# Reshaping a nanobody against a Shewanella anti-sigma factor antagonist

The surface this nanobody covers on the Shewanella anti-sigma factor antagonist is mostly helical, with contributions from loops and strands. It mixes hydrophobic side chains with glutamines and charged residues. Nothing here is measured experimentally: both structures and binding effects are computational predictions.

Target sequence: MKMTQNKFSNPQTATTSLVIMPKAMMLANTATLRGAVLKLMNKGINRLVVDLHQVEFIDSSGLSVLISALKRAQQSQGEVVLLNPSNNVRALIELTQLHQIFPIYEDKEAAVEYVNEQARLAFAAEDAQLAH

Starting nanobody: QVQLVESGGGLVQAEGSLRLSCLVSGDYFRGPYQGWYRQAPGKQREFVARIYIFAGEEYADSVRGRFTISKDNSKKTLYLQMGSLQPEDTAVYYCRLPGSGGYWGQGTQVTVSS

Predicted structure:
């Protein structure tokens, strides 16, 4: 699993990360994947772009990693979006109805723009509250 | 294709109440969260309230205790109940769903007179 610290050039997106998932997300490695994702989020990341382009094998345990990430992100007013699932992985996401709770992007720039706008909205609200 | 229809805005006296509605067409009502945002003249668009699938409701500090977000899944409608309105709440209010393209509707004007 490859996890990239926030590569966005905007300080309002400092709490975001791109996570590149490995070829397999299966029972054998799910605990390791979940732990790594949650450790990243415990360091202050609350917005994830989860890149699935390399994922060839995924089972219900692998899908549960995505749900764990979403639950954790929402506890910190964040979000999780999915990027570039293969046709097979996308079909499983749709069969399990997870496409209804995970936005799925085919274009990295669109996913990044969405996450950046959500971060800007959160940052602007904080600035307004700090002003006398 | 119409995906969001915001309504319920208008002119109201300070300390008054309004209820905003956002009717969502098609399959877009479901998602990890739905939210309300607003933009006052000359200001940046700001977060107002959000309802999450797993984490309940979140409010901006400026509206906490006065506004309540809710939804009716059977009617595919998101609501914002606004109470104790103040002139500072004057803005165009937008509902938003997560998804592609950073979609924003037309919004509904709320004007609070003193």
């Amino acid at each position: 699993m490859k996890m990239t610290q926030n590569k966005f050039s905007n300080p309002q997106t400092a709490t975001t990360s791109l996570v590149i998932m490995p070829k397999a997300m299966m029972l054998a490695n799910t605990a390791t994947l979940r732990g790594a994702v949650l450790k990243l989020m415990n360091k202050g990341i609350n917005r994830l772009v989860v890149d699935l382009h390399q994922v060839e094998f995924i089972d219900s345990s692998g899908l549960s990693v995505l749900i764990s990430a979403l639950k954790r992100a929402q506890q910190s007013q964040g979000e999780v979006v999915l990027l570039n699932p293969s046709n097979n992985v996308r079909a499983l996401i749709e069969l399990t109805q997870l496409h209804q709770i995970f936005p799925i992007y085919e274009d990295k720039e669109a996913a990044v723009e969405y996450v950046n706008e959500q971060a800007r909205l959160a940052f602007a609200a904080e600035d307004a509250q700090l002003a006398h | 294709q119409v995906q969001l229809v915001e309504s319920g805005g208008g002119l109201v006296q300070a300390e008054g109440s309004l209820r905003l509605s956002c009717l969502v067409s098609g399959d877009y009502f479901r998602g990890p969260y739905q939210g309300w945002y607003r933009q006052a003249p000359g200001k940046q668009r700001e977060f107002v309230a959000r309802i999450y699938i797993f984490a309940g409701e979140e409010y901006a500090d400026s509206v906490r205790g006065r506004f309540t977000i809710s939804k009716d899944n059977s009617k595919k409608t998101l609501y914002l109940q606004m109470g104790s309105l103040q002139p500072e709440d004057t803005a165009v209010y937008y509902c938003r769903l997560p998804g592609s393209g950073g979609y924003w509707g037309q919004g509904t004007q709320v004007t609070v007179s003193s």

Numbering is sequential along each chain, with no antibody scheme. Target residues are always labelled as such; all others belong to the binder.

Initially, CDR1 reaches from target L70 and I101 across to target E79 and Q118, while CDR2 sits around target Q74. CDR3 and the framework meet the helical stretch containing target Y114, E117 and L121. Each step modifies the best design so far, called the incumbent.

## Step 1: Positions 33 and 52

With Y to P at position 33 and Y to V at position 52, predicted binding suffers badly. In the incumbent, Y33 in CDR1 hydrogen bonds to target E79, Y114 and Q118, and Y52 in CDR2 rests against target Q74 and Q77. The variant cannot be placed reliably. Both replacements remove a ring and a hydroxyl, so either could be responsible.

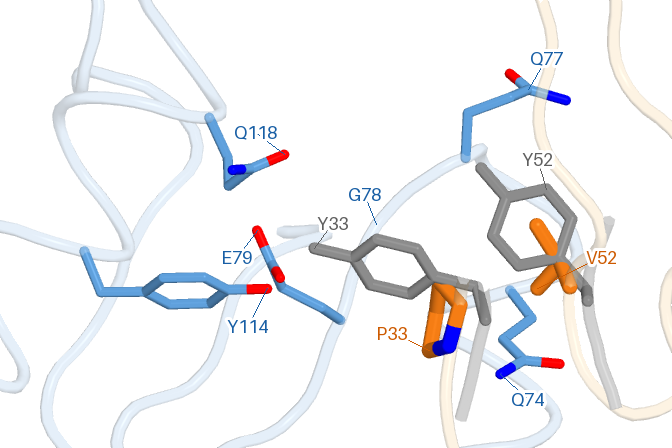
Y to P at position 33 and Y to V at position 52 are overlaid on the earlier pose near target Q74, Q77, E79 and Q118, with old side chains gray, new ones orange and target residues blue. Each close-up shows one of several predicted models, with close polar atoms joined by dashes; some don't hold up in repeat predictions, and the text doesn't count them.

## Step 2: Position 54

The variant with F to I at position 54 greatly underperforms the incumbent in predicted binding. F54 in CDR2 lies against helical target residues L70, K71 and Q74, and its backbone hydrogen bonds to that glutamine. Isoleucine gives no convincing complex. Hydrophobicity alone seems insufficient; the site probably needs the reach and flat face of the phenyl ring.

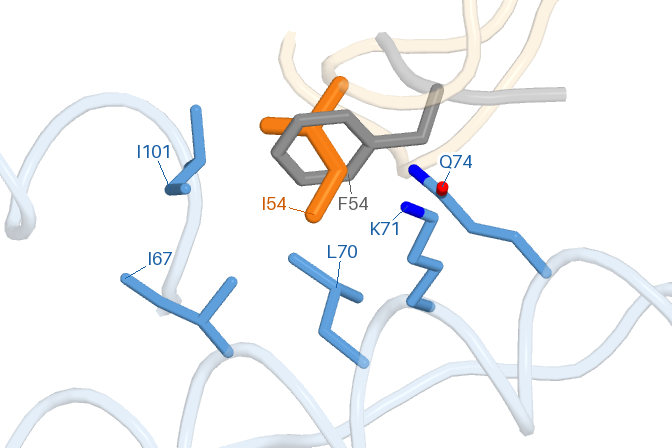
F to I at position 54 is shown beside target I67, L70, K71, Q74 and I101.

## Step 3: Positions 54, 100 and 102

F to W at position 54, S to G at position 100 and G to S at position 102 together yield a much looser predicted binder. No dependable pose emerges. In the incumbent's CDR3, S100 only grazes target Y105 and G102 grazes target E117. Tryptophan may be too bulky for the F54 site, though moving a glycine could also disturb CDR3.

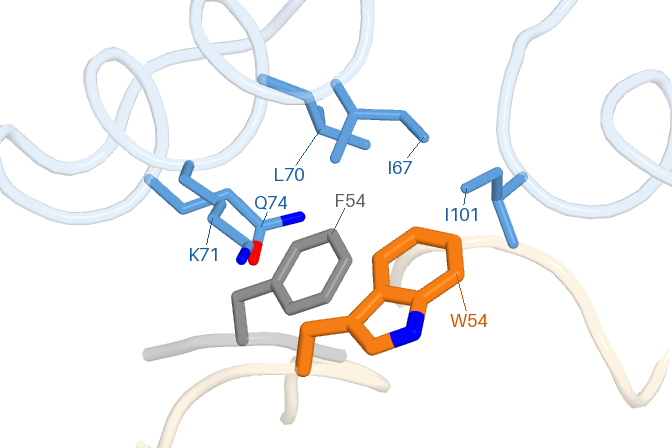
F to W at position 54 is overlaid on the earlier pose near target L70, K71 and Q74.

## Step 4: Position 58

E to Q at position 58 leaves the nanobody a stronger predicted binder, and this becomes the incumbent. The CDR2 residue leans on target Q77 both before and after, while E46 gains contact with target A125 and F54 with target I101. Glutamine keeps glutamate's shape without its charge, so neutrality may suit this spot, although the local contact does not explain the gain.

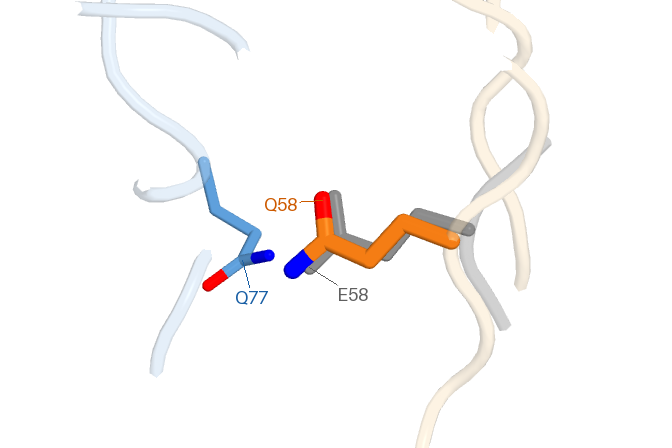
E to Q at position 58 is shown beside target Q77.

## Step 5: Positions 52 and 55

As for Y to S at position 52 with A to R at position 55, modelled binding suffers heavily. Y52 normally covers target Q74 and Q77, and A55 sits against target Q74 with a backbone hydrogen bond. The variant's placement is uncertain. Serine may leave a gap, arginine may crowd the helix, or both.

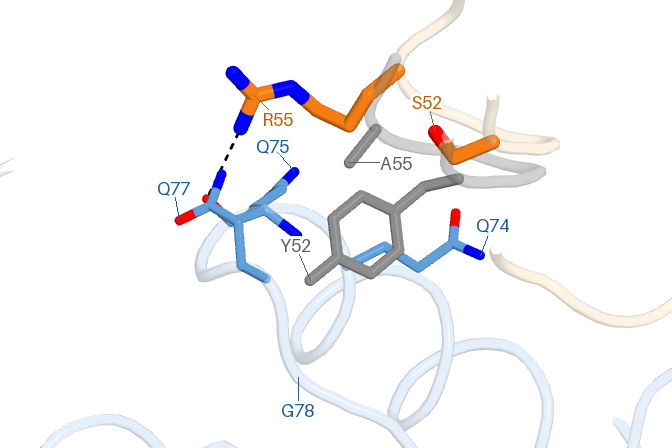
A to R at position 55 and Y to S at position 52 appear with target Q74, Q75 and Q77.

## Step 6: Positions 32 and 53

The variant with P to A at position 32 and I to L at position 53 parallels the incumbent in computed binding and is not kept. In CDR1, A32 gives up proline's packing against target I101 and P103 but forms a backbone-to-backbone hydrogen bond with target I101. L53 in CDR2 adds a backbone hydrogen bond to target Q74. The contacts gained in step 4 disappear, so gains and losses may cancel.

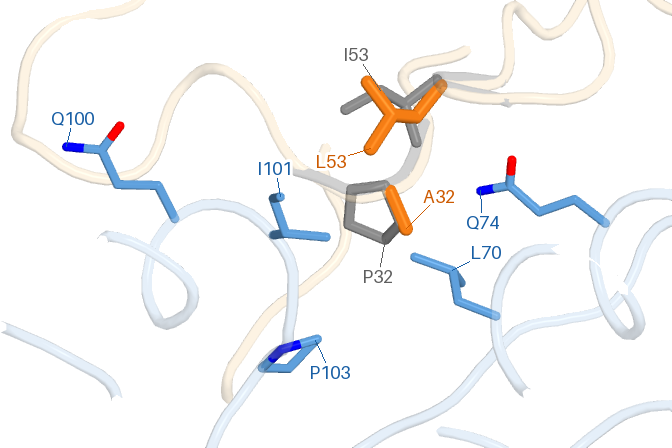
P to A at position 32 and I to L at position 53 appear with target L70, Q74, I101 and P103.

## Step 7: Positions 52, 53 and 58

Y to Q at position 52, I to Q at position 53 and Q to S at position 58, applied together, yield a far looser predicted binder. The original residues touch target Q74, Q77 and I101; the variant has no trustworthy pose. Replacing an aromatic and an aliphatic side chain with flexible amides plausibly weakens CDR2 packing, but no substitution is isolated.

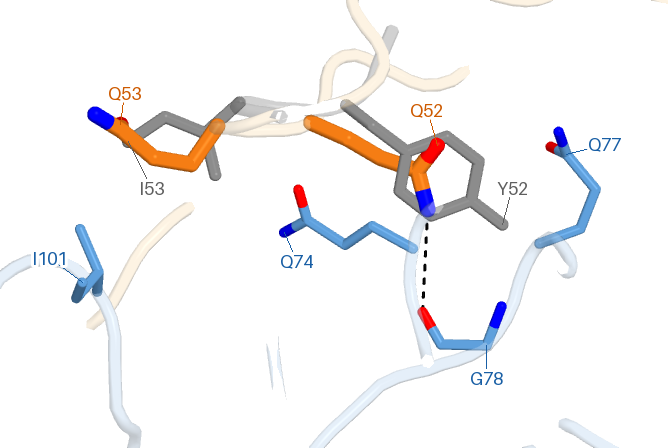
Y to Q at position 52 and I to Q at position 53 appear with target Q74, Q77 and I101.

## Step 8: Positions 32 and 50

P to R at position 32 with R to K at position 50 leaves a weaker predicted binder. R32 still touches target I101 but loses target L70, P103 and the backbone hydrogen bond to target Q74. K50 in CDR2 hydrogen bonds to target Q118, yet lies near the similarly positive target R47. Poorer packing and repulsion could each outweigh the contacts gained elsewhere.

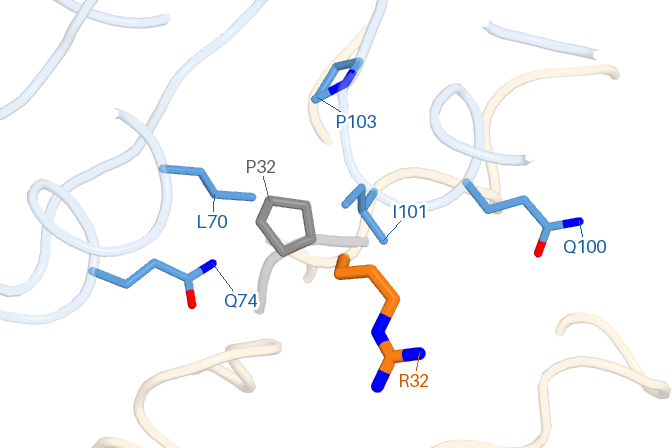
P to R at position 32 is shown with target L70, Q74, I101 and P103.

## Step 9: Positions 53, 55 and 96

With I to S at position 53, A to Q at position 55 and R to S at position 96, expected binding drops sharply. The incumbent sets I53 against target I101 and A55 against target Q74, while R96 in CDR3 forms a salt bridge with target E117. Serine offers neither isoleucine's bulk nor arginine's charge, but without a reliable complex the cause remains open.

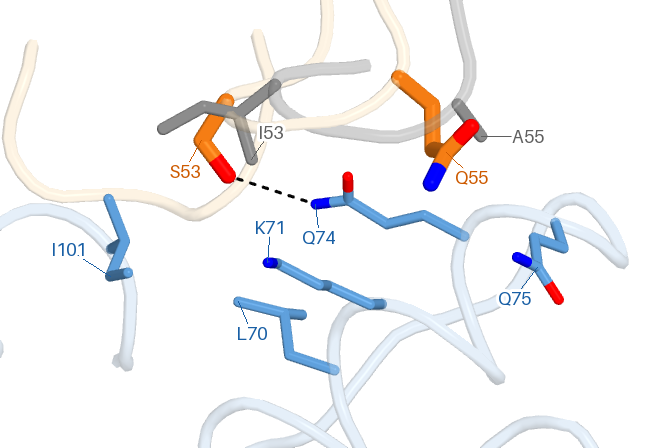
A to Q at position 55 and I to S at position 53 appear with target Q74, Q75 and I101.

## Step 10: Positions 30 and 33

The variant with R to N at position 30 and Y to W at position 33 far outperforms the incumbent in predicted binding and replaces it. N30 only brushes target Q100, where arginine packed. W33 keeps the hydrogen bond to target Q118, loses those to target E79 and Y114, and reaches target L121.

The nanobody shifts, bringing F54 onto target I67 and letting the G101 backbone hydrogen bond to target E117. The larger indole may fill this partly hydrophobic site better, though the substitutions are only tested together.

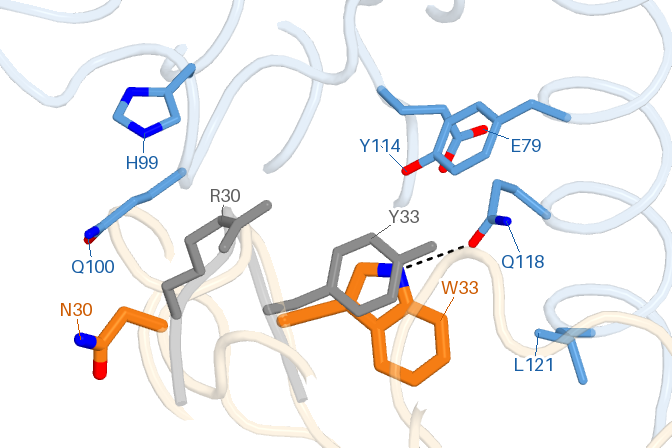
Y to W at position 33 and R to N at position 30 appear with target E79, Q100, Q118 and L121.

## Step 11: Positions 28, 52 and 101

Y to N at position 28, Y to F at position 52 and G to F at position 101 yield a binder predicted to be about equivalent, so the incumbent stays. N28 in CDR1 loses contact with target Q100, while F101 in CDR3 trades a backbone hydrogen bond for packing against target E113, Y114 and E117. F52 still covers target Q74 and Q77, suggesting that the tyrosine hydroxyl is dispensable.

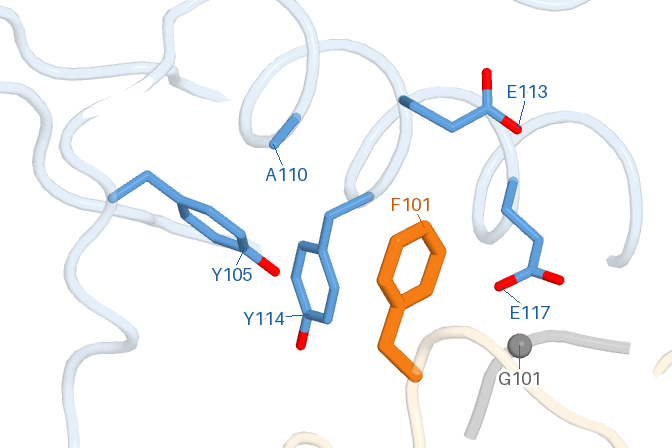
G to F at position 101 is shown with target E113, Y114 and E117.

## Step 12: Positions 55, 98 and 99

A to G at position 55, P to V at position 98 and G to S at position 99 leave a weaker modelled binder. G55 largely lets go of target Q74. In CDR3, V98 retains contact with target Y114 and S99 makes little contact. The pose moves, and W33 and framework W104 come off target L121. Lost packing or altered loop flexibility could account for the decline.

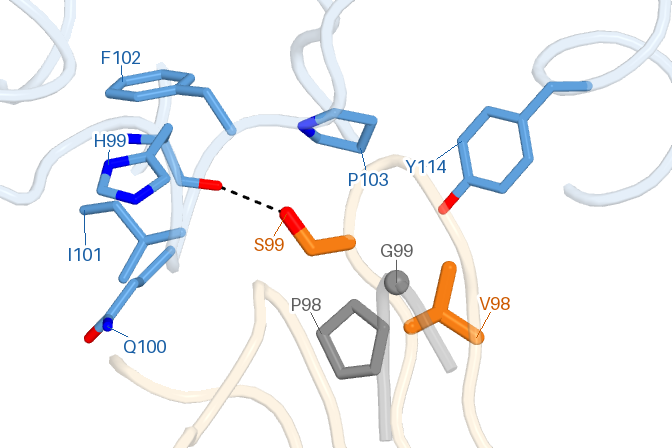
G to S at position 99 and P to V at position 98 appear near target P103 and Y114, with the old binder overlaid on the new pose.

## Step 13: Positions 31, 54 and 58

For G to N at position 31, F to Q at position 54 and Q to L at position 58, predicted binding suffers severely. No credible pose results. In the incumbent, G31 makes little contact, Q58 meets target Q77, and F54 nestles among target I67, L70, K71 and I101. An amide in that largely nonpolar site is the likeliest culprit, consistent with step 2, though the other substitutions may contribute.

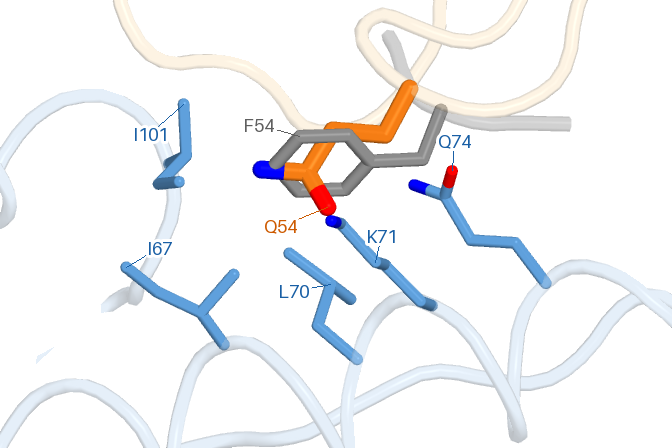
F to Q at position 54 is overlaid on the earlier pose near target I67, L70, K71 and I101.

## Step 14: Position 55

The variant with A to Q at position 55 underperforms the incumbent in computed binding. Q55 touches target Q74 and Q75 but loses alanine's backbone hydrogen bond. As the nanobody shifts, R50 gains a salt bridge with target E79, while W33 leaves target L121 and G101 loses its bond to target E117. The longer side chain seems to push the binder into a less favorable fit.

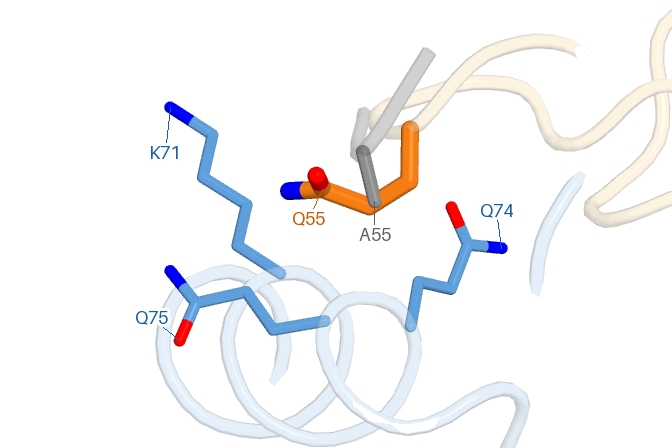
A to Q at position 55 is shown with target K71, Q74 and Q75.

## Step 15: Position 53

I to L at position 53, applied alone, yields about the same predicted affinity and is not carried forward. Isoleucine only skims the target here, whereas leucine settles against target I101 and makes a backbone hydrogen bond to target Q74. In the shifted pose, however, F54 loses target I101 and A55 loses its bond to target Q74. The contacts appear mostly redistributed.

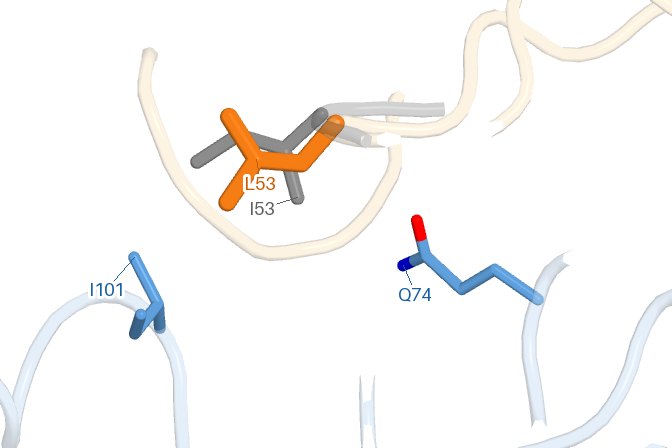
I to L at position 53 is shown with target Q74 and I101.

## Step 16: Positions 31, 32 and 52

G to A at position 31, P to A at position 32 and Y to F at position 52 leave a stronger predicted binder, which becomes the incumbent. A31 remains peripheral, and F52 preserves tyrosine's packing. A32 adds contact with target L70 and a backbone-to-backbone hydrogen bond with target I101, plausibly through the amide hydrogen that proline lacks.

The pose adjusts, with W33 leaving target L121 and hydrogen bonding to target E79. Both A32 and F52 appear in earlier neutral combinations, so the benefit may depend on context.

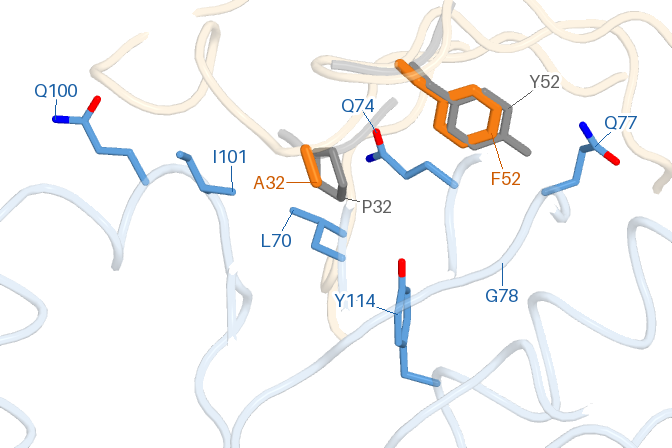
P to A at position 32 and Y to F at position 52 appear with target L70, Q74, Q77 and I101.

## The resulting design and what the target wants

The best design comes from step 16 and is predicted to bind far better than the start. It carries Q58 from step 4, N30 and W33 from step 10, and A31, A32 and F52 from step 16.

Final sequence: QVQLVESGGGLVQAEGSLRLSCLVSGDYFNAAWQGWYRQAPGKQREFVARIFIFAGEQYADSVRGRFTISKDNSKKTLYLQMGSLQPEDTAVYYCRLPGSGGYWGQGTQVTVSS

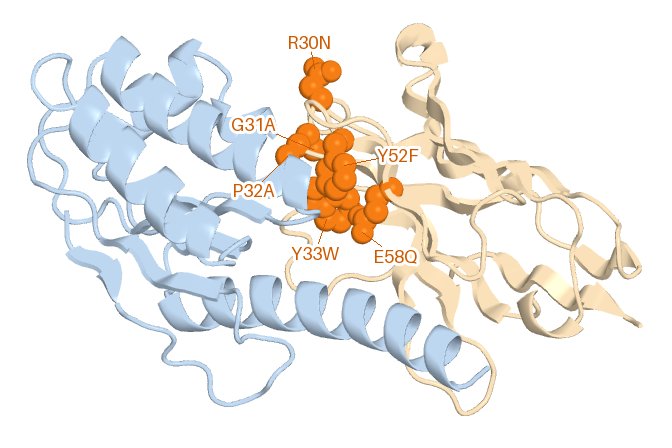
The final complex shows the target in pale blue and the binder in pale orange, with side chains that differ from the start as orange spheres.

In CDR2, the predictions favor phenylalanine at position 54 against target I67, L70 and K71, and an aromatic ring at position 52 over target Q74 and Q77. Around these they favor isoleucine or leucine at position 53, a small alanine at position 55, and glutamine over glutamate at position 58.

In CDR1, the favored combination has A32 pairing its backbone with target I101, W33 meeting target E79 and Q118, and N30 hydrogen bonding to target Q100. The best model also retains the salt bridge from R96 to target E117 and the framework aromatics Y37 and W104 against target L121, although none of these is tested alone.

The predictions argue against replacing F54 or lengthening A55. Less directly, because the evidence comes from combined substitutions, they disfavor nonaromatic residues at position 52, polar ones at position 53, arginine at position 32 and proline at position 33.